Engineer: The target is a DUF600 domain-containing protein from Eubacteriales, possibly just one domain of it: MYNITQEMKNKIQEMDEKIFKQWDYLKKAIPRIIHWSKKNNCKIYNIECVAQFGMSVDIYIFYKTDKELNIYKESNIIDLTKEAVMNILTEIGYVEEFNDKVRFSFDSDENVQRKYLGNYGLRLHDD

The starting nanobody, numbered sequentially, is: DVQLVESGGGLVQPGGSLRLSCAASESIASLPRLAWYRQGPGEQRELVAVISIDGLMNYADSVKGRFTISRDNAKNMVYLLMSNLRPEDTAVYYCNRDPDAPWGQGTQVTVSS

In silico complex, binder last:
């Protein structure tokens, strides 16, 4: 039995509490972000979140097609989407609890299917 | 209790890649979190990456952007994909559901020029 010390177990438990709380906020935010995107005619196909122990988070937004992605990148839709996400995170209390250290990445499901054979994990890793 | 067996370690040069695997003896589908830990020479075991039952991920600052955790509930597998490896990543890597659960033997990763 090569168990870790009780002190280290306590530190891991403290970190887990913060991580679970961050995850709870993100799970609440995602449906609201998707709803906003549908209401504003820039429907998001999929959202993935990749966080750090320091409580920053990368939010990956995937549109269905390359065409949609390119159209939105050439318009103000990307900036409006970032603003909507930050407004939602602020409204639910995430920013006050943690921080506003959020980074965005935009891609398409078509690219994930084409380059990564549908494996979103590999797409997130390659970023 | 669920037995977890790590594999996939080895010797690589700096900048290299490895994929670690963790095979579970029983279903992992209901476990609220699974994690990878590592223990370097003369160091205490530390948390590296955590994944939720819903697939949300969280990483140590030192490995973000280089390591990716994933879980495959259908195959009862947990993975750690490691890229751009550095000498300081040299460690025995362990997967576990929580620090109070029984530990496997781990898998050695050595990054050396």
């Amino acid at each position: 039995m090569y168990n870790i010390t009780q002190e280290m177990k306590n530190k891991i438990q403290e970190m887990d509490e913060k991580i679970f709380k961050q995850w709870d906020y993100l799970k609440k935010a995602i449906p609201r972000i998707i709803h906003w995107s549908k209401k504003n005619n820039c429907k998001i196909y999929n959202i993935e979140c990749v966080a750090q122990f320091g409580m920053s988070v990368d939010i990956y937004i995937f549109y269905k097609t390359d065409k949609e992605l390119n159209i939105y990148k050439e318009s103000n839709i990307i900036d409006l989407t970032k603003e909507a996400v930050m407004n939602i995170l602020t409204e639910i209390g995430y920013v006050e609890e943690f921080n506003d250290k959020v980074r965005f990445s935009f891609d398409s499901d078509e690219n994930v299917q084409r380059k990564y054979l549908g494996n979103y994990g590999l797409r997130l890793h390659d970023d | 209790d669920v037995q977890l067996v790590e594999s996939g370690g080895g010797l690589v040069q700096p900048g290299g890649s490895l994929r670690l695997s963790c095979a579970a003896s029983e279903s992992i589908a209901s476990l609220p979190r699974l994690a990878w830990y590592r223990q370097g020479p003369g160091e205490q075991r530390e948390l590296v990456a955590v994944i939720s039952i819903d697939g949300l991920m969280n990483y140590a600052d030192s490995v973000k952007g280089r390591f990716t955790i994933s879980r495959d509930n259908a195959k009862n597998m947990v993975y750690l994909l490691m890229s751009n490896l550095r000498p300081e990543d040299t460690a025995v890597y362990y997967c576990n559901r929580d620090p109070d659960a029984p530990w496997g033997q781990g898998t050695q990763v050595t990054v050396s020029s």

Analyst: Every structure and effect on binding here is computed, not measured.

Engineer: I'm thinking about serine 52 to arginine with tyrosine 59 to phenylalanine for the binder. Worth it?

Analyst: Probably not; binding is predicted to fall sharply. In CDR2, Ser52 rests against target Trp23, while Tyr59 touches target Val50 and forms backbone hydrogen bonds with Ala51 and Phe53. The mutant has no reliable placement. Phenylalanine only removes a hydroxyl, so crowding by arginine is my suspicion, but the edits aren't separated.

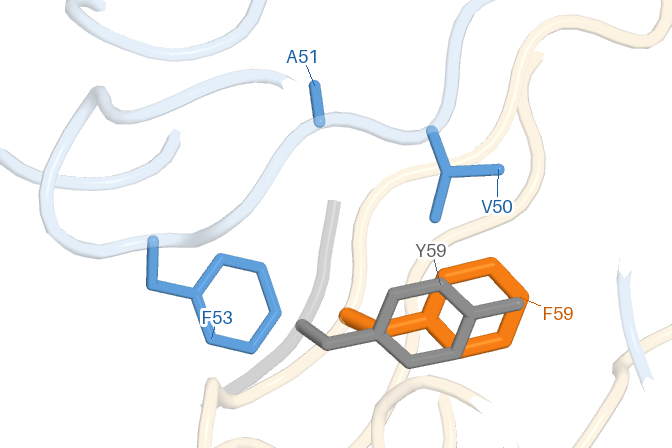
Tyrosine 59 to phenylalanine near target Val50, Ala51 and Phe53, with the old side chain gray, the new one orange and target residues blue. Only one of the repeated predictions is pictured each time, with dashes for its possible hydrogen bonds; the description keeps to bonds found in a majority of the models.

Engineer: Should arginine 33 to lysine go into the affinity-maturation round?

Analyst: No; it seems to undermine predicted binding badly. Arg33, in CDR1, lies against target Phe20 and forms a salt bridge with Asp16. Lysine keeps both and also reaches Trp23, so the contacts don't explain the loss. Arginine's flat, branched tip may fit better.

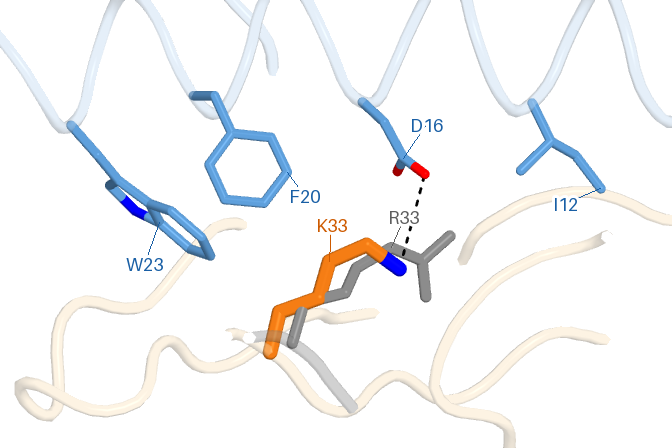
Arginine 33 to lysine near target Asp16, Phe20 and Trp23.

Engineer: What is the expected affinity change for leucine 56 to valine with asparagine 58 to glycine?

Analyst: A large predicted decrease. Both are in CDR2. Leu56 leans on target Trp23 and Lys27. Asn58 nestles among target Ile19, Ala51, Gln52 and Phe53, hydrogen-bonding to Gln22 and the backbone of Gln52 and Phe53. Shrinking both plausibly removes too much support, and the modelled complex becomes uncertain.

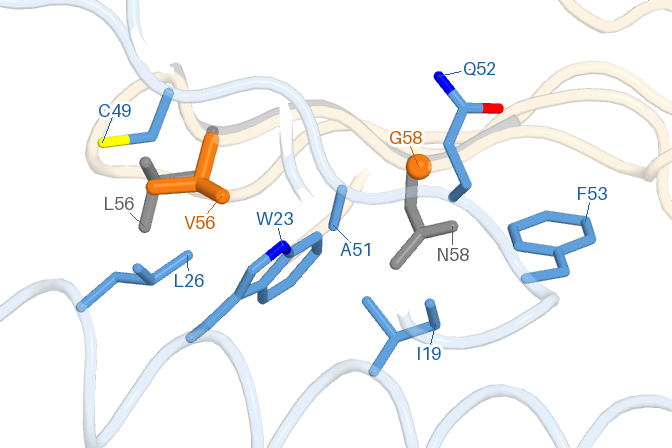
Leucine 56 to valine and asparagine 58 to glycine near target Ile19, Trp23 and Phe53.

Engineer: Does serine 52 to tryptophan leave binding intact?

Analyst: No, it severely impairs predicted binding, leaving no dependable arrangement. With the earlier arginine result, that suggests little room beside target Trp23.

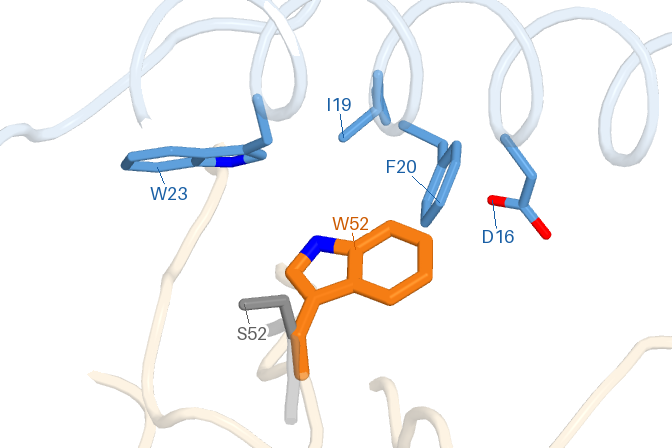
Serine 52 to tryptophan near target Ile19, Phe20 and Trp23.

Engineer: Are leucine 56 to arginine and proline 99 to threonine worth making together?

Analyst: Probably not; a steep fall in binding is predicted. Arg56 still touches target Trp23 and Lys27, but brings positive charge close to that lysine. In CDR3, Pro99 contacts target Lys9 and Ile12; threonine trades Lys9 for Ile4. Binder Arg33 also loses target Phe20. Repulsion could contribute, though either edit may be responsible.

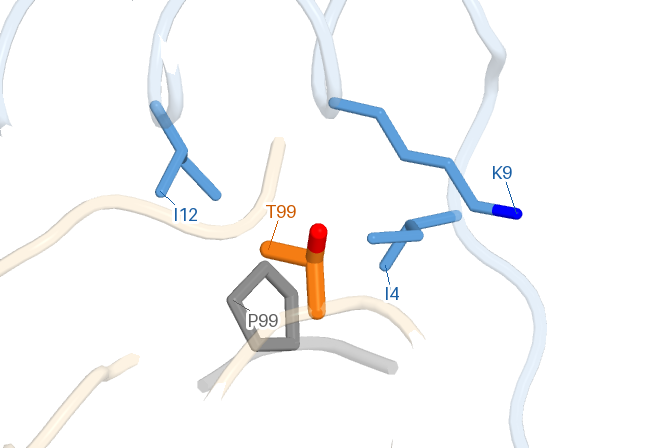
Proline 99 to threonine near target Ile4, Lys9 and Ile12.

Engineer: Should proline 32 to phenylalanine with asparagine 58 to tyrosine go into maturation?

Analyst: No; predicted binding suffers greatly. Pro32, in CDR1, only grazes target Phe20, whereas Asn58 is closely surrounded. The mutant can't be positioned with confidence, perhaps because tyrosine's ring overfills that space.

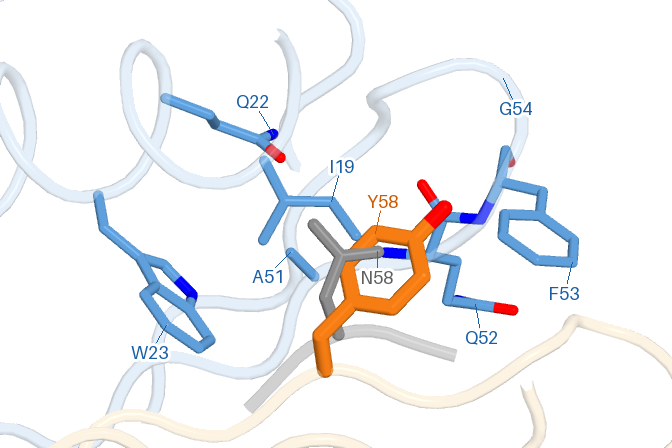
Asparagine 58 to tyrosine near target Ile19, Gln22 and Phe53.

Engineer: What change is expected from proline 32 to isoleucine with asparagine 58 to tyrosine?

Analyst: A large decrease in predicted affinity, again without a trustworthy complex. The shared tyrosine is suspect, although both mutants also remove a proline that may shape CDR1.

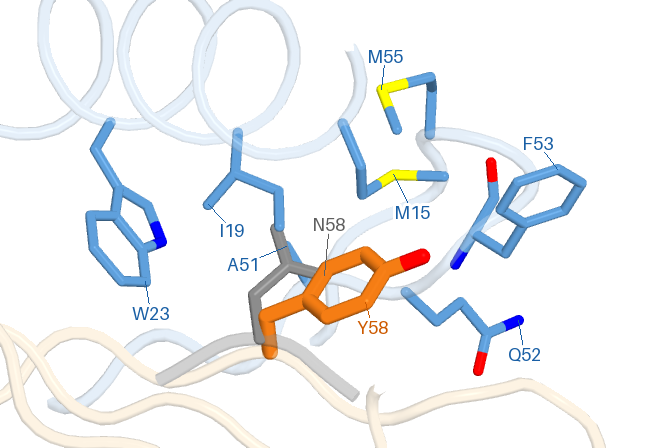
Asparagine 58 to tyrosine near target Met15, Ile19 and Trp23.

Engineer: Does leucine 56 to tryptophan with aspartate 100 to glutamine leave binding intact?

Analyst: No, predicted binding is heavily impaired. Trp56 keeps target Trp23 and Lys27 and adds Leu26, Ile30 and Cys49. But in CDR3, Gln100 swaps aspartate's salt bridge with target Lys9 for hydrogen bonds to Gln6, Asn10 and Gln13. Binder Arg33 also sits less snugly against target Asp16. The lost charge pair may outweigh the added hydrophobic contact.

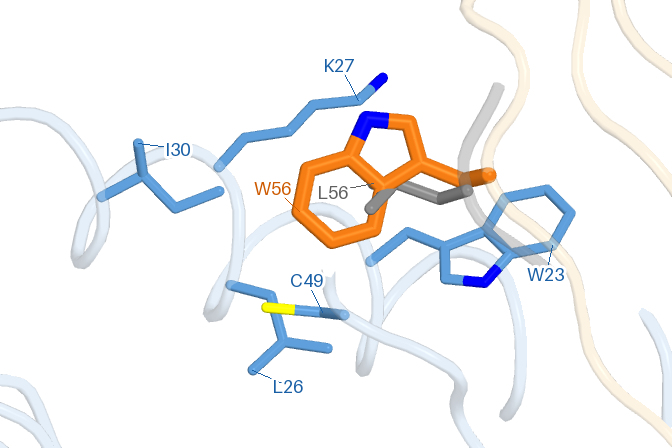
Leucine 56 to tryptophan near target Trp23, Leu26, Lys27, Ile30 and Cys49.

Engineer: I'm considering asparagine 58 to arginine. Worth it?

Analyst: Probably not; binding is predicted to plunge. This edit alone leaves the placement unresolved. A long, charged side chain presumably can't fit where asparagine tucks between target Ile19 and Phe53.

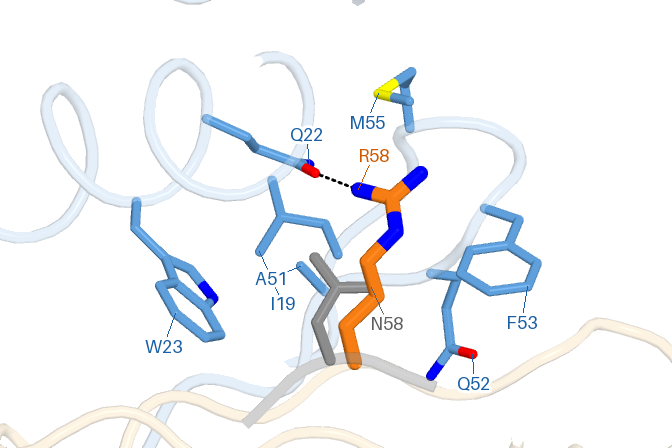
Asparagine 58 to arginine near target Ile19, Gln22 and Phe53.

Engineer: Should methionine 57 to glutamate go into the round?

Analyst: No; it appears to weaken binding greatly in the prediction. This CDR2 residue keeps its backbone hydrogen bond with target Ala51 and gains a bond to His125. However, binder Asn58 and Lys64 lose hydrogen bonds to target Gln52, and Arg33 shifts toward target Trp23. The acid may pull the interface slightly out of alignment.

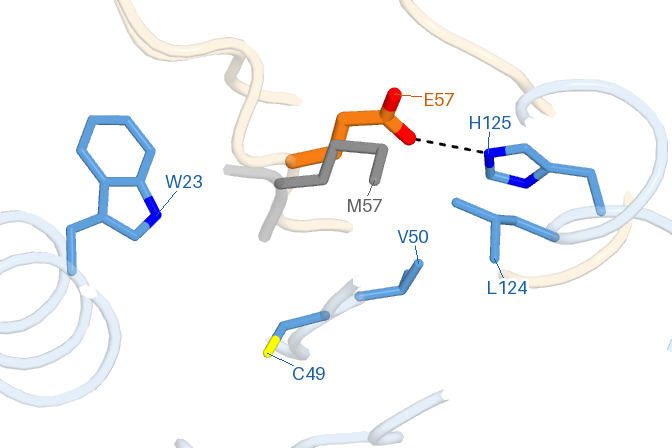
Methionine 57 to glutamate near target Cys49, Val50 and His125.

Engineer: What is the expected affinity change for aspartate 54 to tyrosine with asparagine 58 to arginine?

Analyst: A large predicted decrease, with no convincing placement. Tyrosine can't reproduce the salt bridge from CDR2's Asp54 to target Lys27. But Arg58 is already damaging alone, so this says little about position 54.

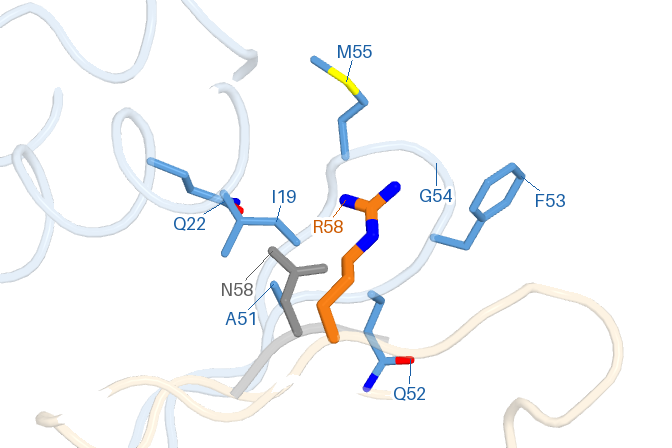
Asparagine 58 to arginine near target Ile19, Gln52 and Phe53.

Engineer: Does leucine 56 to tryptophan with proline 99 to valine leave binding intact?

Analyst: Yes, and it improves predicted binding, so this mutant becomes the template. Trp56 again spreads across target Trp23, Leu26, Lys27, Ile30 and Cys49, and binder Met57's backbone gains a hydrogen bond to Trp23. Val99 preserves proline's contacts with target Lys9 and Ile12, and this time Asp100 stays. A large ring covering a hydrophobic patch is a plausible explanation, but neither edit appears alone.

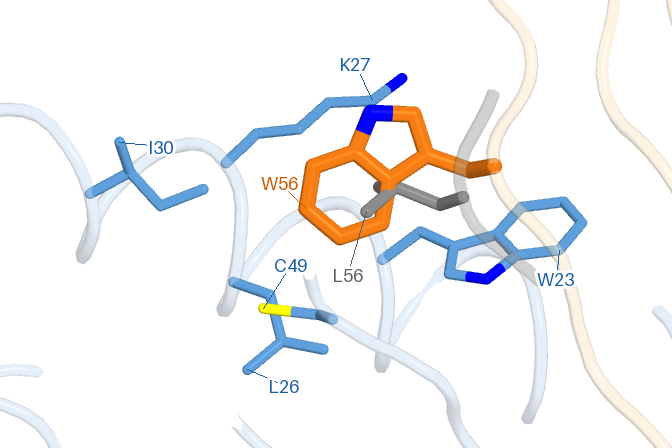
Leucine 56 to tryptophan near target Trp23, Leu26, Lys27, Ile30 and Cys49.

Engineer: Is tyrosine 59 to histidine worth making on that template?

Analyst: Probably, yes. A gain in binding is predicted, and the template takes His59. It retains the backbone bonds with target Ala51 and Phe53 while giving up contact with Val50. Nothing new appears, so the contacts leave the gain unexplained.

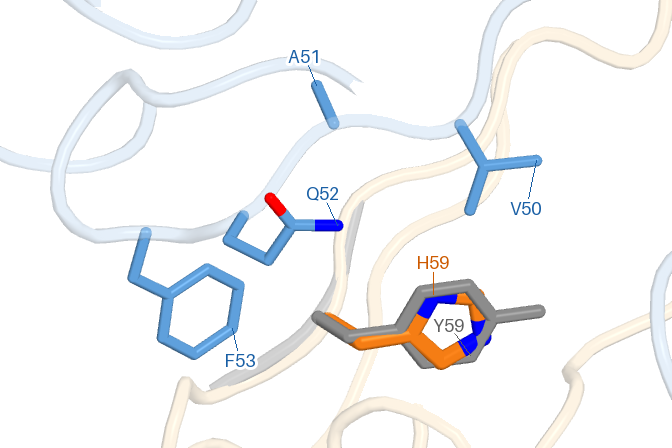
Tyrosine 59 to histidine near target Val50, Ala51 and Phe53.

Engineer: Should methionine 57 to lysine with asparagine 58 to serine go into maturation?

Analyst: Yes; the pair seems to boost predicted binding, and both join the template. Lys57 keeps methionine's backbone bonds to target Trp23 and Ala51. Ser58 still touches target Ile19, Trp23, Ala51 and Phe53, replacing asparagine's hydrogen bonds with one to Ala51's backbone. A small polar group may suit this tight site, though lysine could contribute too.

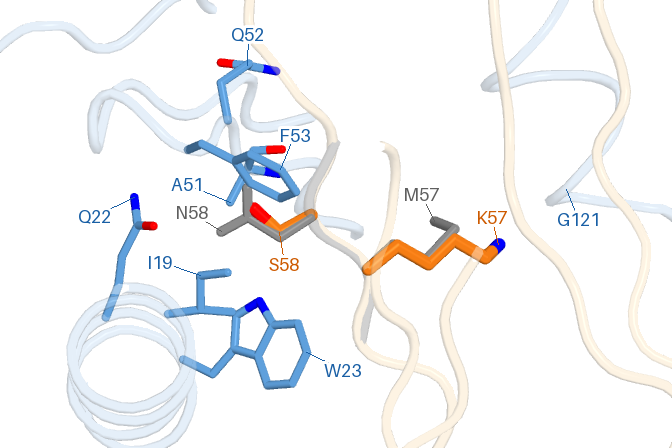
Methionine 57 to lysine and asparagine 58 to serine near target Ile19, Trp23, Ala51 and Phe53.

Engineer: What affinity change is expected for aspartate 54 to serine?

Analyst: None to speak of in the prediction, so the template keeps Asp54. Serine loses the salt bridge with target Lys27 and makes no lasting contact. That bridge apparently adds little, perhaps because water competes for both charges.

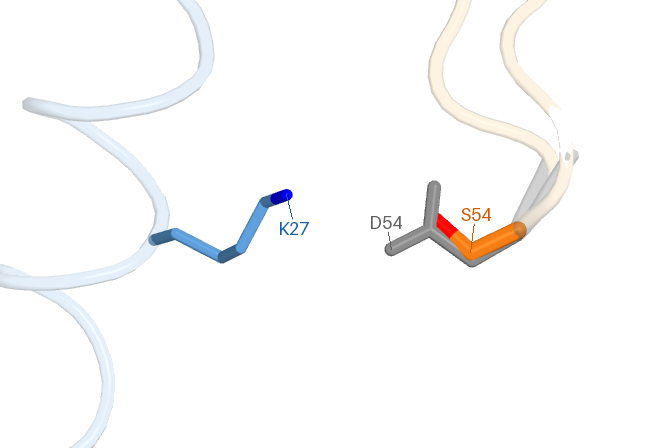
Aspartate 54 to serine near target Lys27.

Engineer: Does serine 58 to isoleucine with histidine 59 to alanine leave binding intact?

Analyst: No, predicted binding drops steeply. Ile58 touches the same target residues plus Gln52, but loses the hydrogen bond to Ala51. Ala59 merely brushes target Phe53, and the backbone bonds from binder positions 57 and 59 disappear. Either edit could be peeling CDR2 off the target's strand.

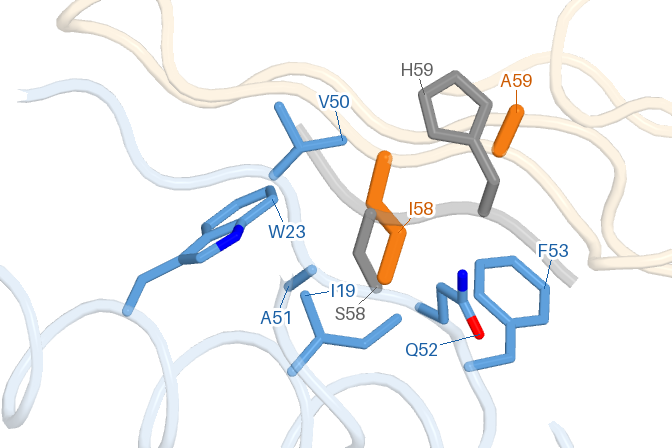
Serine 58 to isoleucine and histidine 59 to alanine near target Trp23, Ala51 and Phe53.

Engineer: I'm thinking about arginine 33 to tyrosine with serine 58 to glycine. Worth it?

Analyst: Probably not; binding is predicted to fall a long way, and no reliable complex emerges. Tyrosine removes the charge pairing with target Asp16, and glycine removes the side chain lying against target Ile19 and Phe53. Their effects can't be separated.

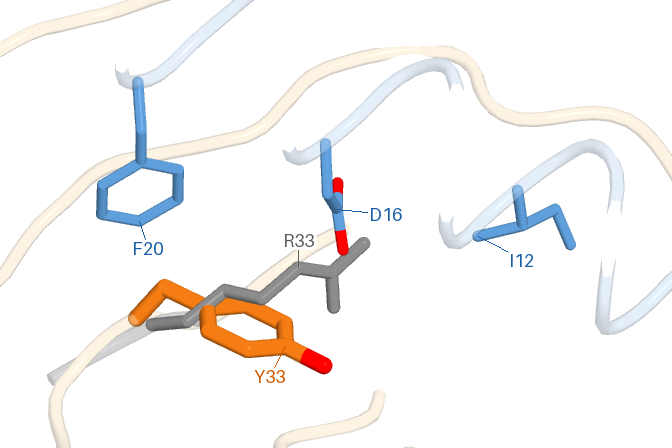
Arginine 33 to tyrosine, laid onto the template's pose, near target Ile12, Asp16 and Phe20.

Engineer: Which design comes out best overall?

Analyst: The template carrying Trp56, Lys57, Ser58, His59 and Val99. Its predicted binding is far better than the start's, with a confidently modelled interface: DVQLVESGGGLVQPGGSLRLSCAASESIASLPRLAWYRQGPGEQRELVAVISIDGWKSHADSVKGRFTISRDNAKNMVYLLMSNLRPEDTAVYYCNRDVDAPWGQGTQVTVSS

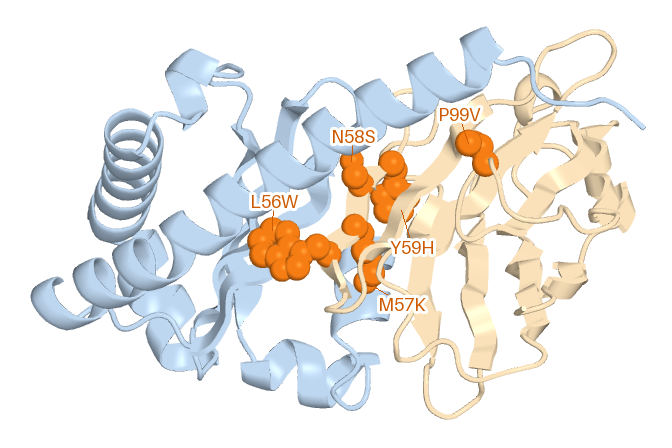
The final complex, with the target pale blue, the binder pale orange and side chains that differ from the start as orange spheres.

Engineer: So what does this target want from a binder?

Analyst: The predictions favor a CDR2 whose backbone at 57 and 59 pairs with target Ala51 and Phe53. Around that, they favor tryptophan at 56 over target Trp23, Leu26 and Ile30, a small residue at 52, a small polar one at 58, and histidine at 59. Lysine at 57 and valine at 99 fit, though their support comes only from paired edits.

They also favor keeping binder Arg33 against target Asp16 and Phe20, and probably Asp100 opposite target Lys9, while the charge at 54 looks dispensable. The framework supplies further contacts, untested here, including Leu47 against target Phe53 and Thr68, Leu81 and Ser83 around target His125.

They disfavor bulk at 52 or 58, glutamate at 57 and even lysine at 33. Glycine at 58 and arginine at 56 also look risky, on paired evidence alone.